# Side-chain replacements in a minibinder against a putative endonuclease

The target is a putative endonuclease from Bacteroidota.

Target sequence: MYKTKGTHNYYIYILTNKNKTVLYIGVTNSLKERLYWHQNPDPVTRHFTHKYSCCHLIYYEDFKDIDEAIKREKQLKGWRREKKEILINEFNPEWKFLNNEI

Starting binder sequence: QSESEKIEEIIEEVEYIDYGGPSDEESGEQARDRLVLFNRADHRGYEANLNGEDPVAAALAQAREVAAEILARRAQ

Here is the predicted structure of the unmutated complex.
């Protein structure tokens, strides 16, 4: 079934740095637009992911309901790293950077 | 406290939580406001970049518009 990007979906996503030592969790209605800002940090804004060089997408889930996406974001932010790694490993066992595939 | 200062406080609140600050006391309404603000600002800056405009200035202007909407709604 065909879906148009950004019209009916919200996403939670996980970013990491080059060495895969930091995990950043966020929510957006457009992965492409949000990743643009993570990849193109502005020296005027103090973006957390720029400080840790977290711009590599390794995981995402889509939702139609904004409240469910927010609930999932809060859940994931409360998890220990080990639990997040289990989730990532099931989805993306090679921890490939998915930025150009979305 | 001026309207402009209240608008900037909303933007600072949203950025703090997005930057990984504590969010365990964030209400559902605040989380929705945060998501909407970032989505609109991100989109406007992304469009500006594609059109050869200043993406930071465009994103900030949009963020201020959304923050003003949030402020107005919270005042009701």
């Amino acid at each position: 079934m065909y879906k148009t990007k950004g019209t009916h979906n919200y996403y939670i996503y996980i970013l990491t740095n080059k060495n895969k030592t930091v995990l950043y969790i966020g929510v957006t209605n457009s992965l492409k637009e949000r990743l643009y800002w993570h990849q193109n940090p502005d020296p005027v804004t103090r973006h957390f992911t720029h400080k840790y060089s977290c711009c590599h997408l390794i995981y995402y889930e889509d939702f139609k309901d904004i409240d469910e996406a927010i609930k999932r974001e809060k859940q994931l932010k409360g998890w220990r790293r080990e639990k997040k790694e289990i989730l990532i490993n099931e989805f993306n066992p090679e921890w490939k950077f998915l930025n150009n595939e979305i | 406290q001026s309207e402009s200062e209240k608008i900037e406080e909303i933007i600072e609140e949203v950025e703090y939580i997005d930057y990984g600050g504590p969010s365990d006391e964030e209400s559902g309404e605040q989380a929705r406001d945060r998501l909407v603000l970032f989505n609109r600002a991100d989109h406007r800056g992304y469009e500006a970049n594609l059109n050869g405009e200043d993406p930071v200035a465009a994103a900030l202007a949009q963020a201020r518009e959304v923050a003003a909407e949030i402020l107005a709604r919270r005042a009701q």

The structures and binding changes described here are the predictions of a computational model, not experimental observations.

1. The first candidate is Asn39→Asp, in helix 2 of the binder. The asparagine lies against target Thr28 and Asn29, hydrogen bonding to the former and to the backbone of the latter. The predicted effect on binding, judged against the starting design, is a reduction, so the start remains the running best. No reliable bound arrangement emerges. Aspartate keeps the shape of asparagine but cannot donate a side-chain hydrogen bond, which may be what this site needs.

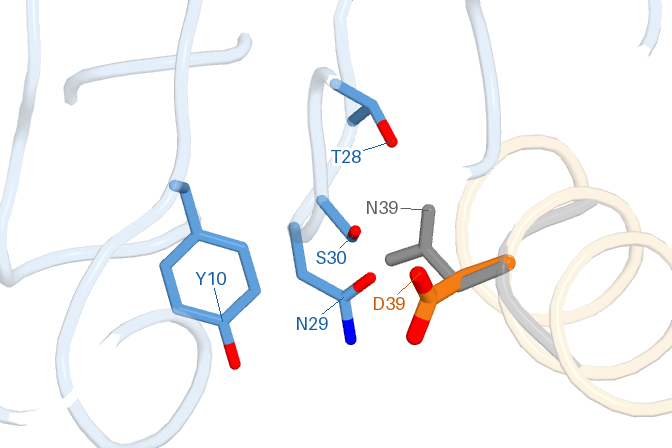
Asn39→Asp is laid onto the earlier pose beside target Tyr10, Thr28, Asn29 and Ser30, with the old side chain gray, the new one orange and the target residues blue. These views use one predicted model apiece and draw its polar contacts as dashes; some don't hold up in repeat predictions, and the text doesn't count them.

2. Tyr19→Gln replaces a helix 1 ring that rests on target His47 and Phe48. Against the target, this form is predicted to perform on a par with the running best, and it is not kept. Glutamine only grazes the same two residues, which suggests that this aromatic packing contributes little.

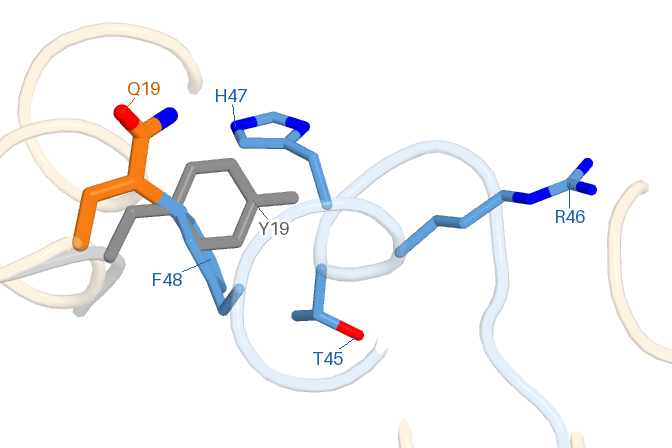
Tyr19→Gln is shown with target Thr45, Arg46, His47 and Phe48.

3. Ala31→Lys lengthens a helix 2 side chain that sits against target Ile70. After the replacement, the binder is expected to lose affinity relative to the running best, and alanine stays. The complex cannot be modelled with confidence. A long, charged chain probably fits poorly where a methyl group meets a hydrophobic surface.

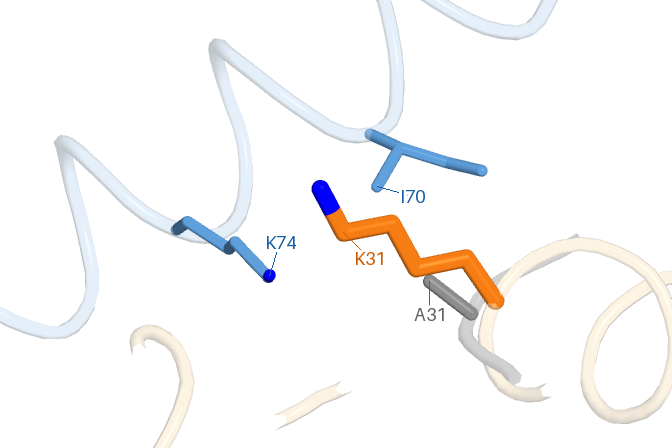
Ala31→Lys is shown with target Ile70 and Lys74.

4. Asp18→Ile alters a helix 1 residue that hydrogen bonds to target Tyr24 through both backbone and side chain and forms a salt bridge with target Arg34. The computed effect on binding is a large reduction from the running best, which stands. The variant has no dependable pose. Isoleucine offers neither charge nor a side-chain hydrogen bond acceptor, the likely cause of the loss.

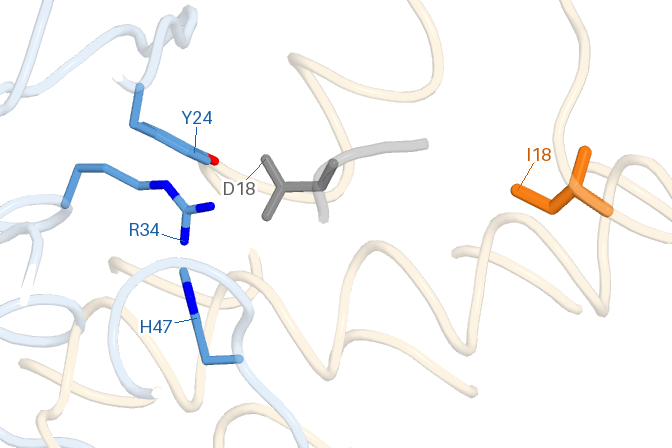
Asp18→Ile is laid onto the earlier pose near target Tyr24, Arg34 and His47.

5. Asn49→His changes a helix 2 residue that leans on target Tyr36 and hydrogen bonds to it. The His49 form is predicted to perform better than the running best and takes its place. Histidine keeps both interactions, and elsewhere binder Tyr19 gains a hydrogen bond to the backbone of target Thr49. A flat ring may meet the tyrosine better than a small amide does, though the local contacts alone do not explain the gain.

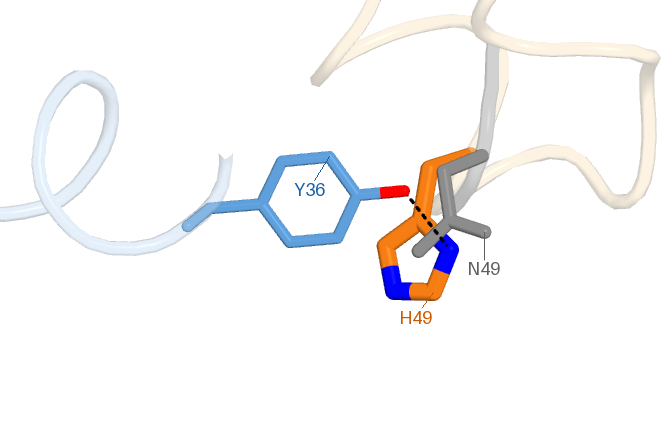
Asn49→His is shown with target Tyr36.

6. Glu26→Arg reverses the charge of a binder loop residue whose backbone hydrogen bonds to target Lys74. The binder is then expected to show a large loss in affinity relative to the running best, so glutamate is retained. No convincing placement on the target is found. Glu26 also forms a salt bridge with that lysine in the starting design, and arginine plausibly turns attraction into repulsion.

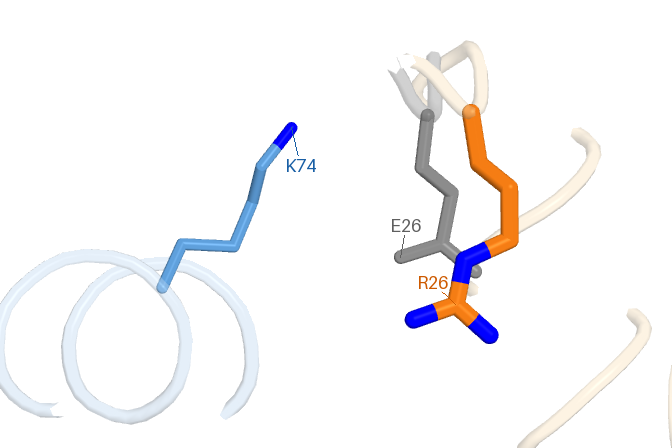
Glu26→Arg is shown with target Lys74.

7. Asp18→Leu returns to the helix 1 aspartate, which in the running best hydrogen bonds to target Tyr24 through backbone and side chain. The modelled effect on binding is a large reduction, and the candidate is set aside. Its bound geometry is uncertain. Since leucine suits a helix better than isoleucine yet also fares badly, the missing carboxylate is a likelier cause than side-chain branching.

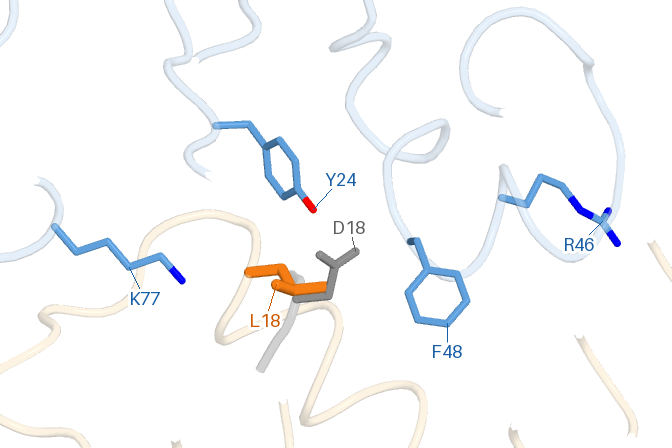
Asp18→Leu is shown with target Tyr24, Arg46, Phe48 and Lys77.

8. Pro55→Val exchanges a helix 3 residue in contact with target Trp37. In the prediction, the Val55 form performs about as well as the running best, and proline stays. Valine covers the same tryptophan, and the backbones of binder Ile17 and Ser23 gain hydrogen bonds to target Lys77 and Lys74, respectively. Meanwhile binder Tyr19 loses its hold on target Phe48, as binder Val56 does on target Trp37. Either small nonpolar residue seems adequate, and the other changes may cancel.

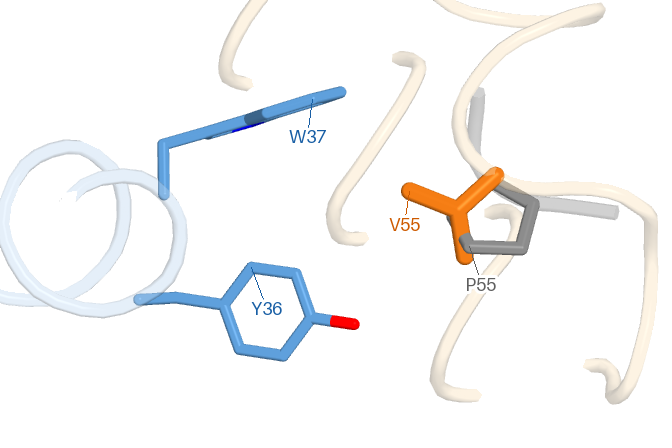
Pro55→Val is shown with target Tyr36 and Trp37.

9. Leu35→Gln places an amide in helix 2, where leucine nestles among target Tyr10, Val27, Thr28 and Ile66. Predicted affinity falls far below that of the running best, which is unchanged. The model settles on no trustworthy complex. Glutamine would probably have to give up water on this largely nonpolar patch without finding enough hydrogen bonds in return.

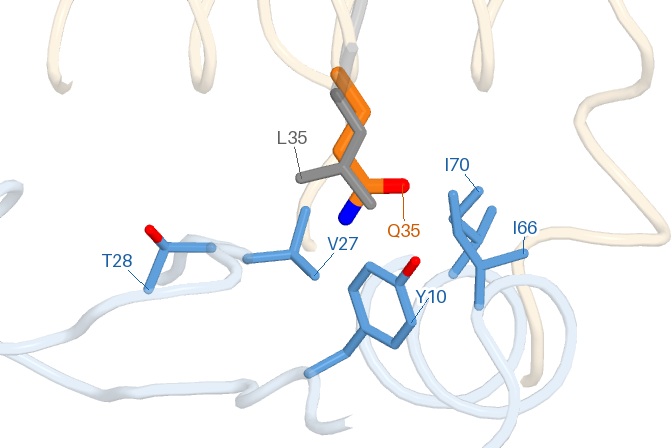
Leu35→Gln is laid onto the earlier pose among target Tyr10, Val27, Thr28, Ile66 and Ile70.

10. Phe38→Gln places an amide one turn further along helix 2, where phenylalanine rests on target Thr45. The predicted effect on binding is a large improvement, and this candidate becomes the running best. Glutamine hydrogen bonds to the backbone of target Val27 and to target Arg34, and also lies along that arginine. Binder Tyr19 loses contact with target Phe48, and binder Leu35 with target Tyr10. The amide appears to satisfy polar groups that a phenyl ring cannot, outweighing those losses.

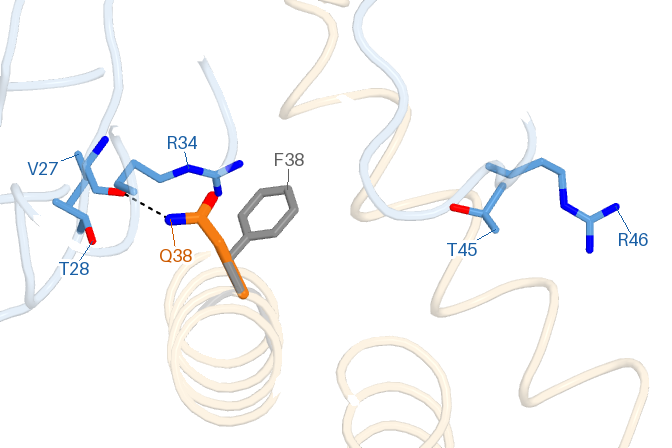
Phe38→Gln is shown with target Val27, Thr28, Arg34, Thr45 and Arg46.

11. Ile11→Val shortens a helix 1 side chain that only brushes target His47. The Val11 form is computed to perform on a par with the running best and is not carried forward. Valine makes no lasting target contact, and binder Pro55 loses its contact with target Tyr36. Position 11 seems too peripheral for so small a change to matter.

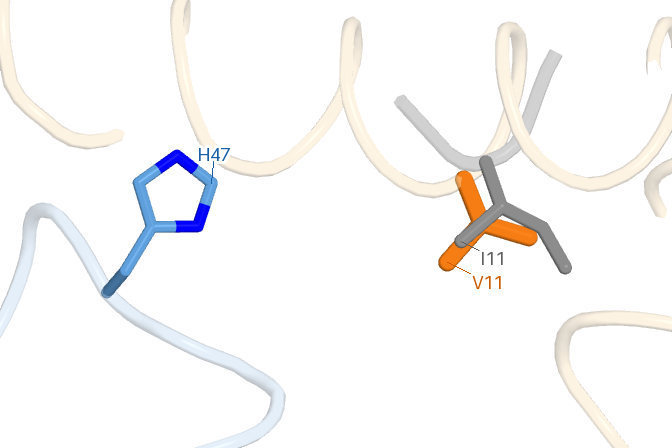
Ile11→Val is shown with target His47.

12. Tyr46→Glu replaces a helix 2 ring lying across target Glu33 and Tyr36. After this replacement, the binder is expected to show much lower affinity than the running best, so tyrosine remains. Its position on the target is unresolved. Glutamate removes a broad packing surface and would bring negative charge near target Glu33, and both effects may contribute.

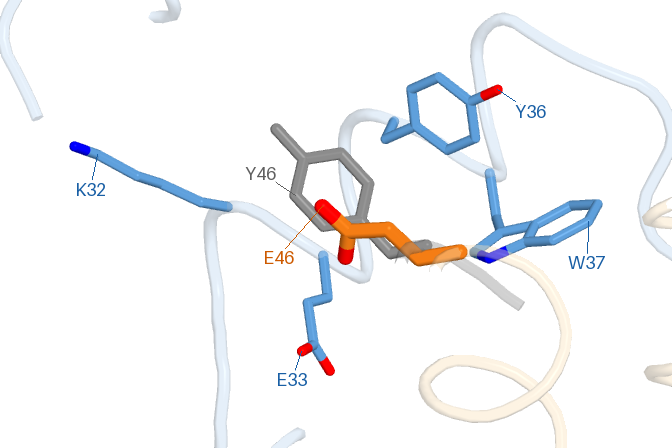
Tyr46→Glu is shown with target Lys32, Glu33, Tyr36 and Trp37.

13. His49→Tyr exchanges the helix 2 ring that now simply rests against target Tyr36. The modelled effect on binding, judged against the running best, is neutral, and histidine is kept. Tyrosine makes the same contact. The tie supports the idea that a ring, more than any chemistry particular to histidine, gives the advantage over asparagine.

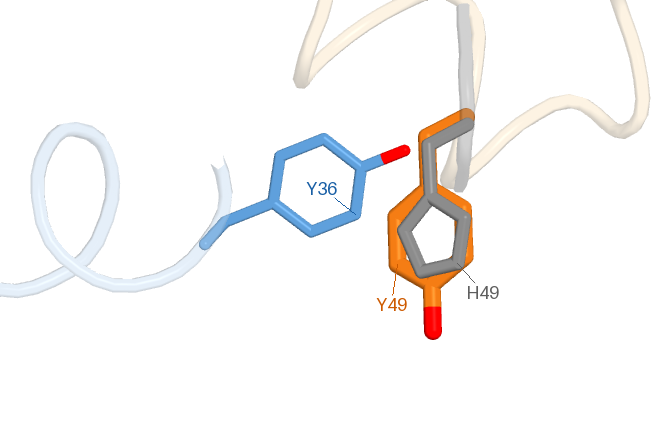
His49→Tyr is shown with target Tyr36.

14. Gly28→Leu adds a side chain in helix 2, where glycine scarcely reaches target Ile70. The Leu28 form is predicted to perform better than the running best and succeeds it. Leucine lies against target Asp67 and Ile70, while target Lys74 gains a hydrogen bond with the backbone of binder Ser23 and a salt bridge with binder Glu26. The extra packing probably helps, and replacing a flexible glycine may also steady the helix and the adjoining loop.

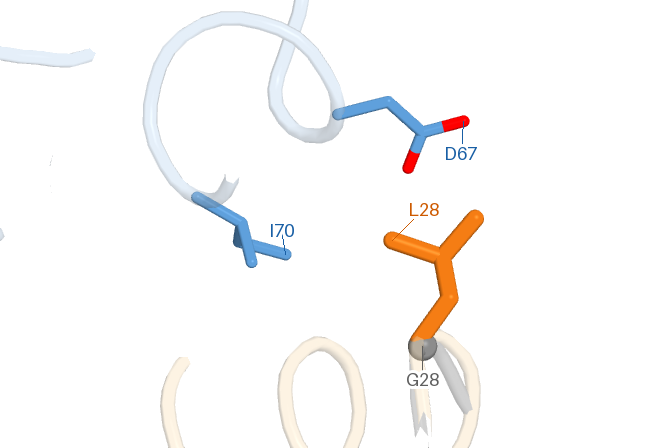
Gly28→Leu is shown with target Asp67 and Ile70.

15. Asn39→Leu revisits the helix 2 asparagine, which touches target Asn29 and hydrogen bonds to its backbone. The binder is expected to lose affinity relative to the running best, and the replacement is dropped. Leucine contacts target Tyr10, Thr28 and Asn29, but the hydrogen bond is gone and the binder shifts on the target. Both leucine and aspartate lack the amide's donor group, which points to that bond as the important feature.

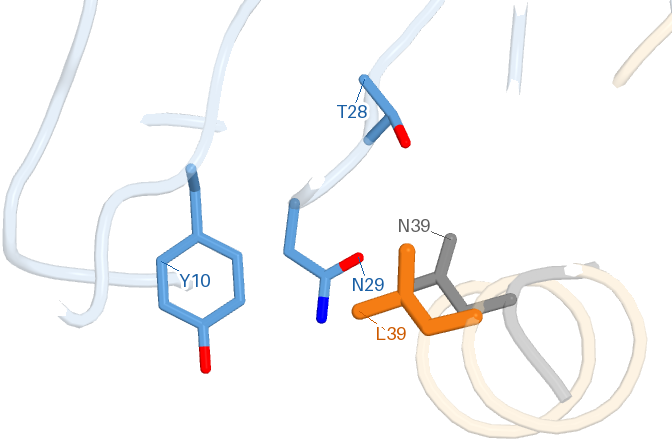
Asn39→Leu is shown with target Tyr10, Thr28 and Asn29.

16. Leu35→Arg puts a charge in helix 2, where leucine now contacts target Val27, Ile66 and Ile70. The computed effect on binding is a reduction, leaving the running best in place. Arginine still reaches target Val27 and Ile70 and forms a salt bridge with target Glu73, but it approaches the like charge of target Lys77. Among other changes, binder Asp18 loses its backbone hydrogen bond to target Tyr24 and its salt bridge with target Arg34, and comes near target Glu73. Taken with the glutamine result, this suggests a preference for a nonpolar residue that arginine's long stem meets only in part.

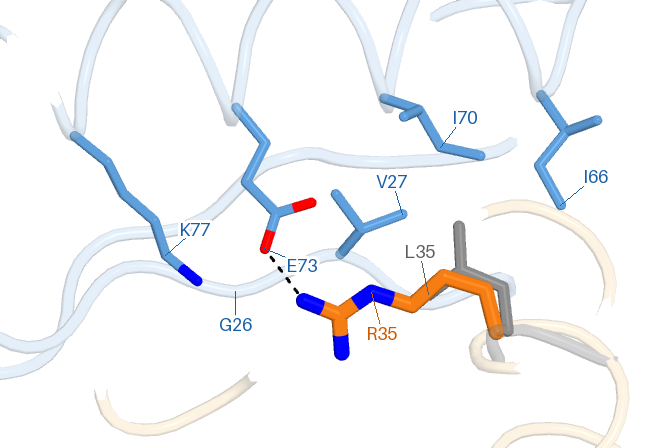
Leu35→Arg is shown with target Gly26, Val27, Ile66, Ile70, Glu73 and Lys77.

17. Arg32→Asn shortens a helix 2 residue that lies over target Ile66 and forms a salt bridge with target Asp67. Against the target, the Asn32 form is predicted to perform worse than the running best, and arginine stays. Asparagine makes only glancing contact with target Ile66, Asp67 and Ile70. It presumably lacks both the reach for packing and the charge for ion pairing.

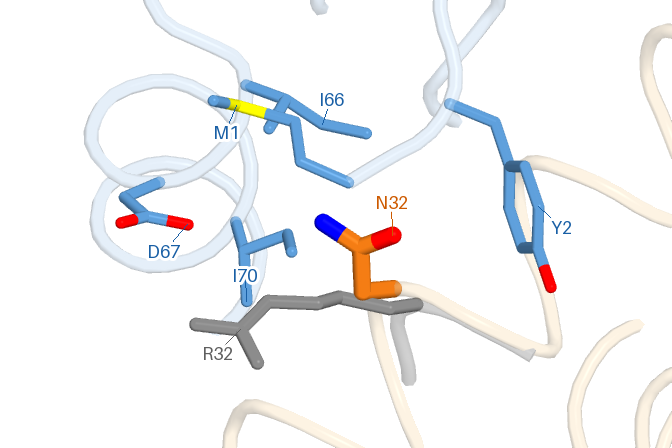
Arg32→Asn is shown with target Met1, Tyr2, Ile66, Asp67 and Ile70.

The best design overall carries Gly28→Leu + Phe38→Gln + Asn49→His. It is predicted to bind far better than the start, and its interface is modelled with confidence.

Final binder sequence: QSESEKIEEIIEEVEYIDYGGPSDEESLEQARDRLVLQNRADHRGYEAHLNGEDPVAAALAQAREVAAEILARRAQ

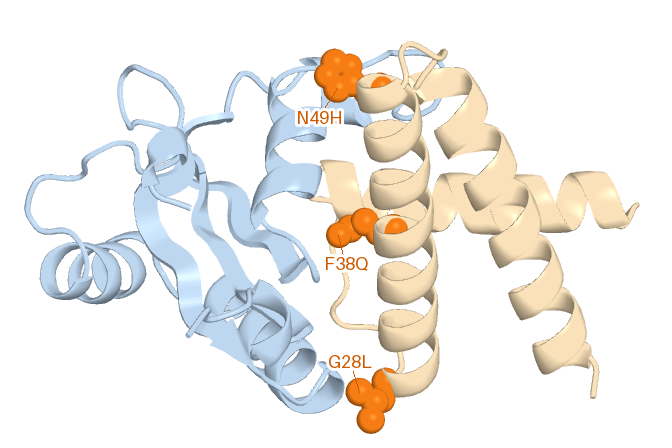
The final complex is shown with the target pale blue, the binder pale orange and the side chains that differ from the start as orange spheres.

The predictions favor a binder whose helix 2 matches the target's nonpolar and polar patches in turn. Around target Val27, Ile66 and Ile70, they favor leucine at binder positions 28 and 35, a small residue at 31, and an arginine at 32 that also pairs with target Asp67. Binder positions 38 and 39 do best with amides that hydrogen bond to the backbone of target Val27 and Asn29, and positions 46 and 49 with rings against target Tyr36. Outside this helix, acidic residues are preferred at binder position 18, facing target Tyr24 and Arg34, and at 26, facing target Lys74. Binder positions 11, 19 and 55 tolerate the replacements tried.

In the binder, the predictions disfavor aliphatic side chains at 18, positive charge at 26, a long charged chain at 31, a short neutral one at 32, polar residues at 35, loss of the amide at 39 and an acid at 46.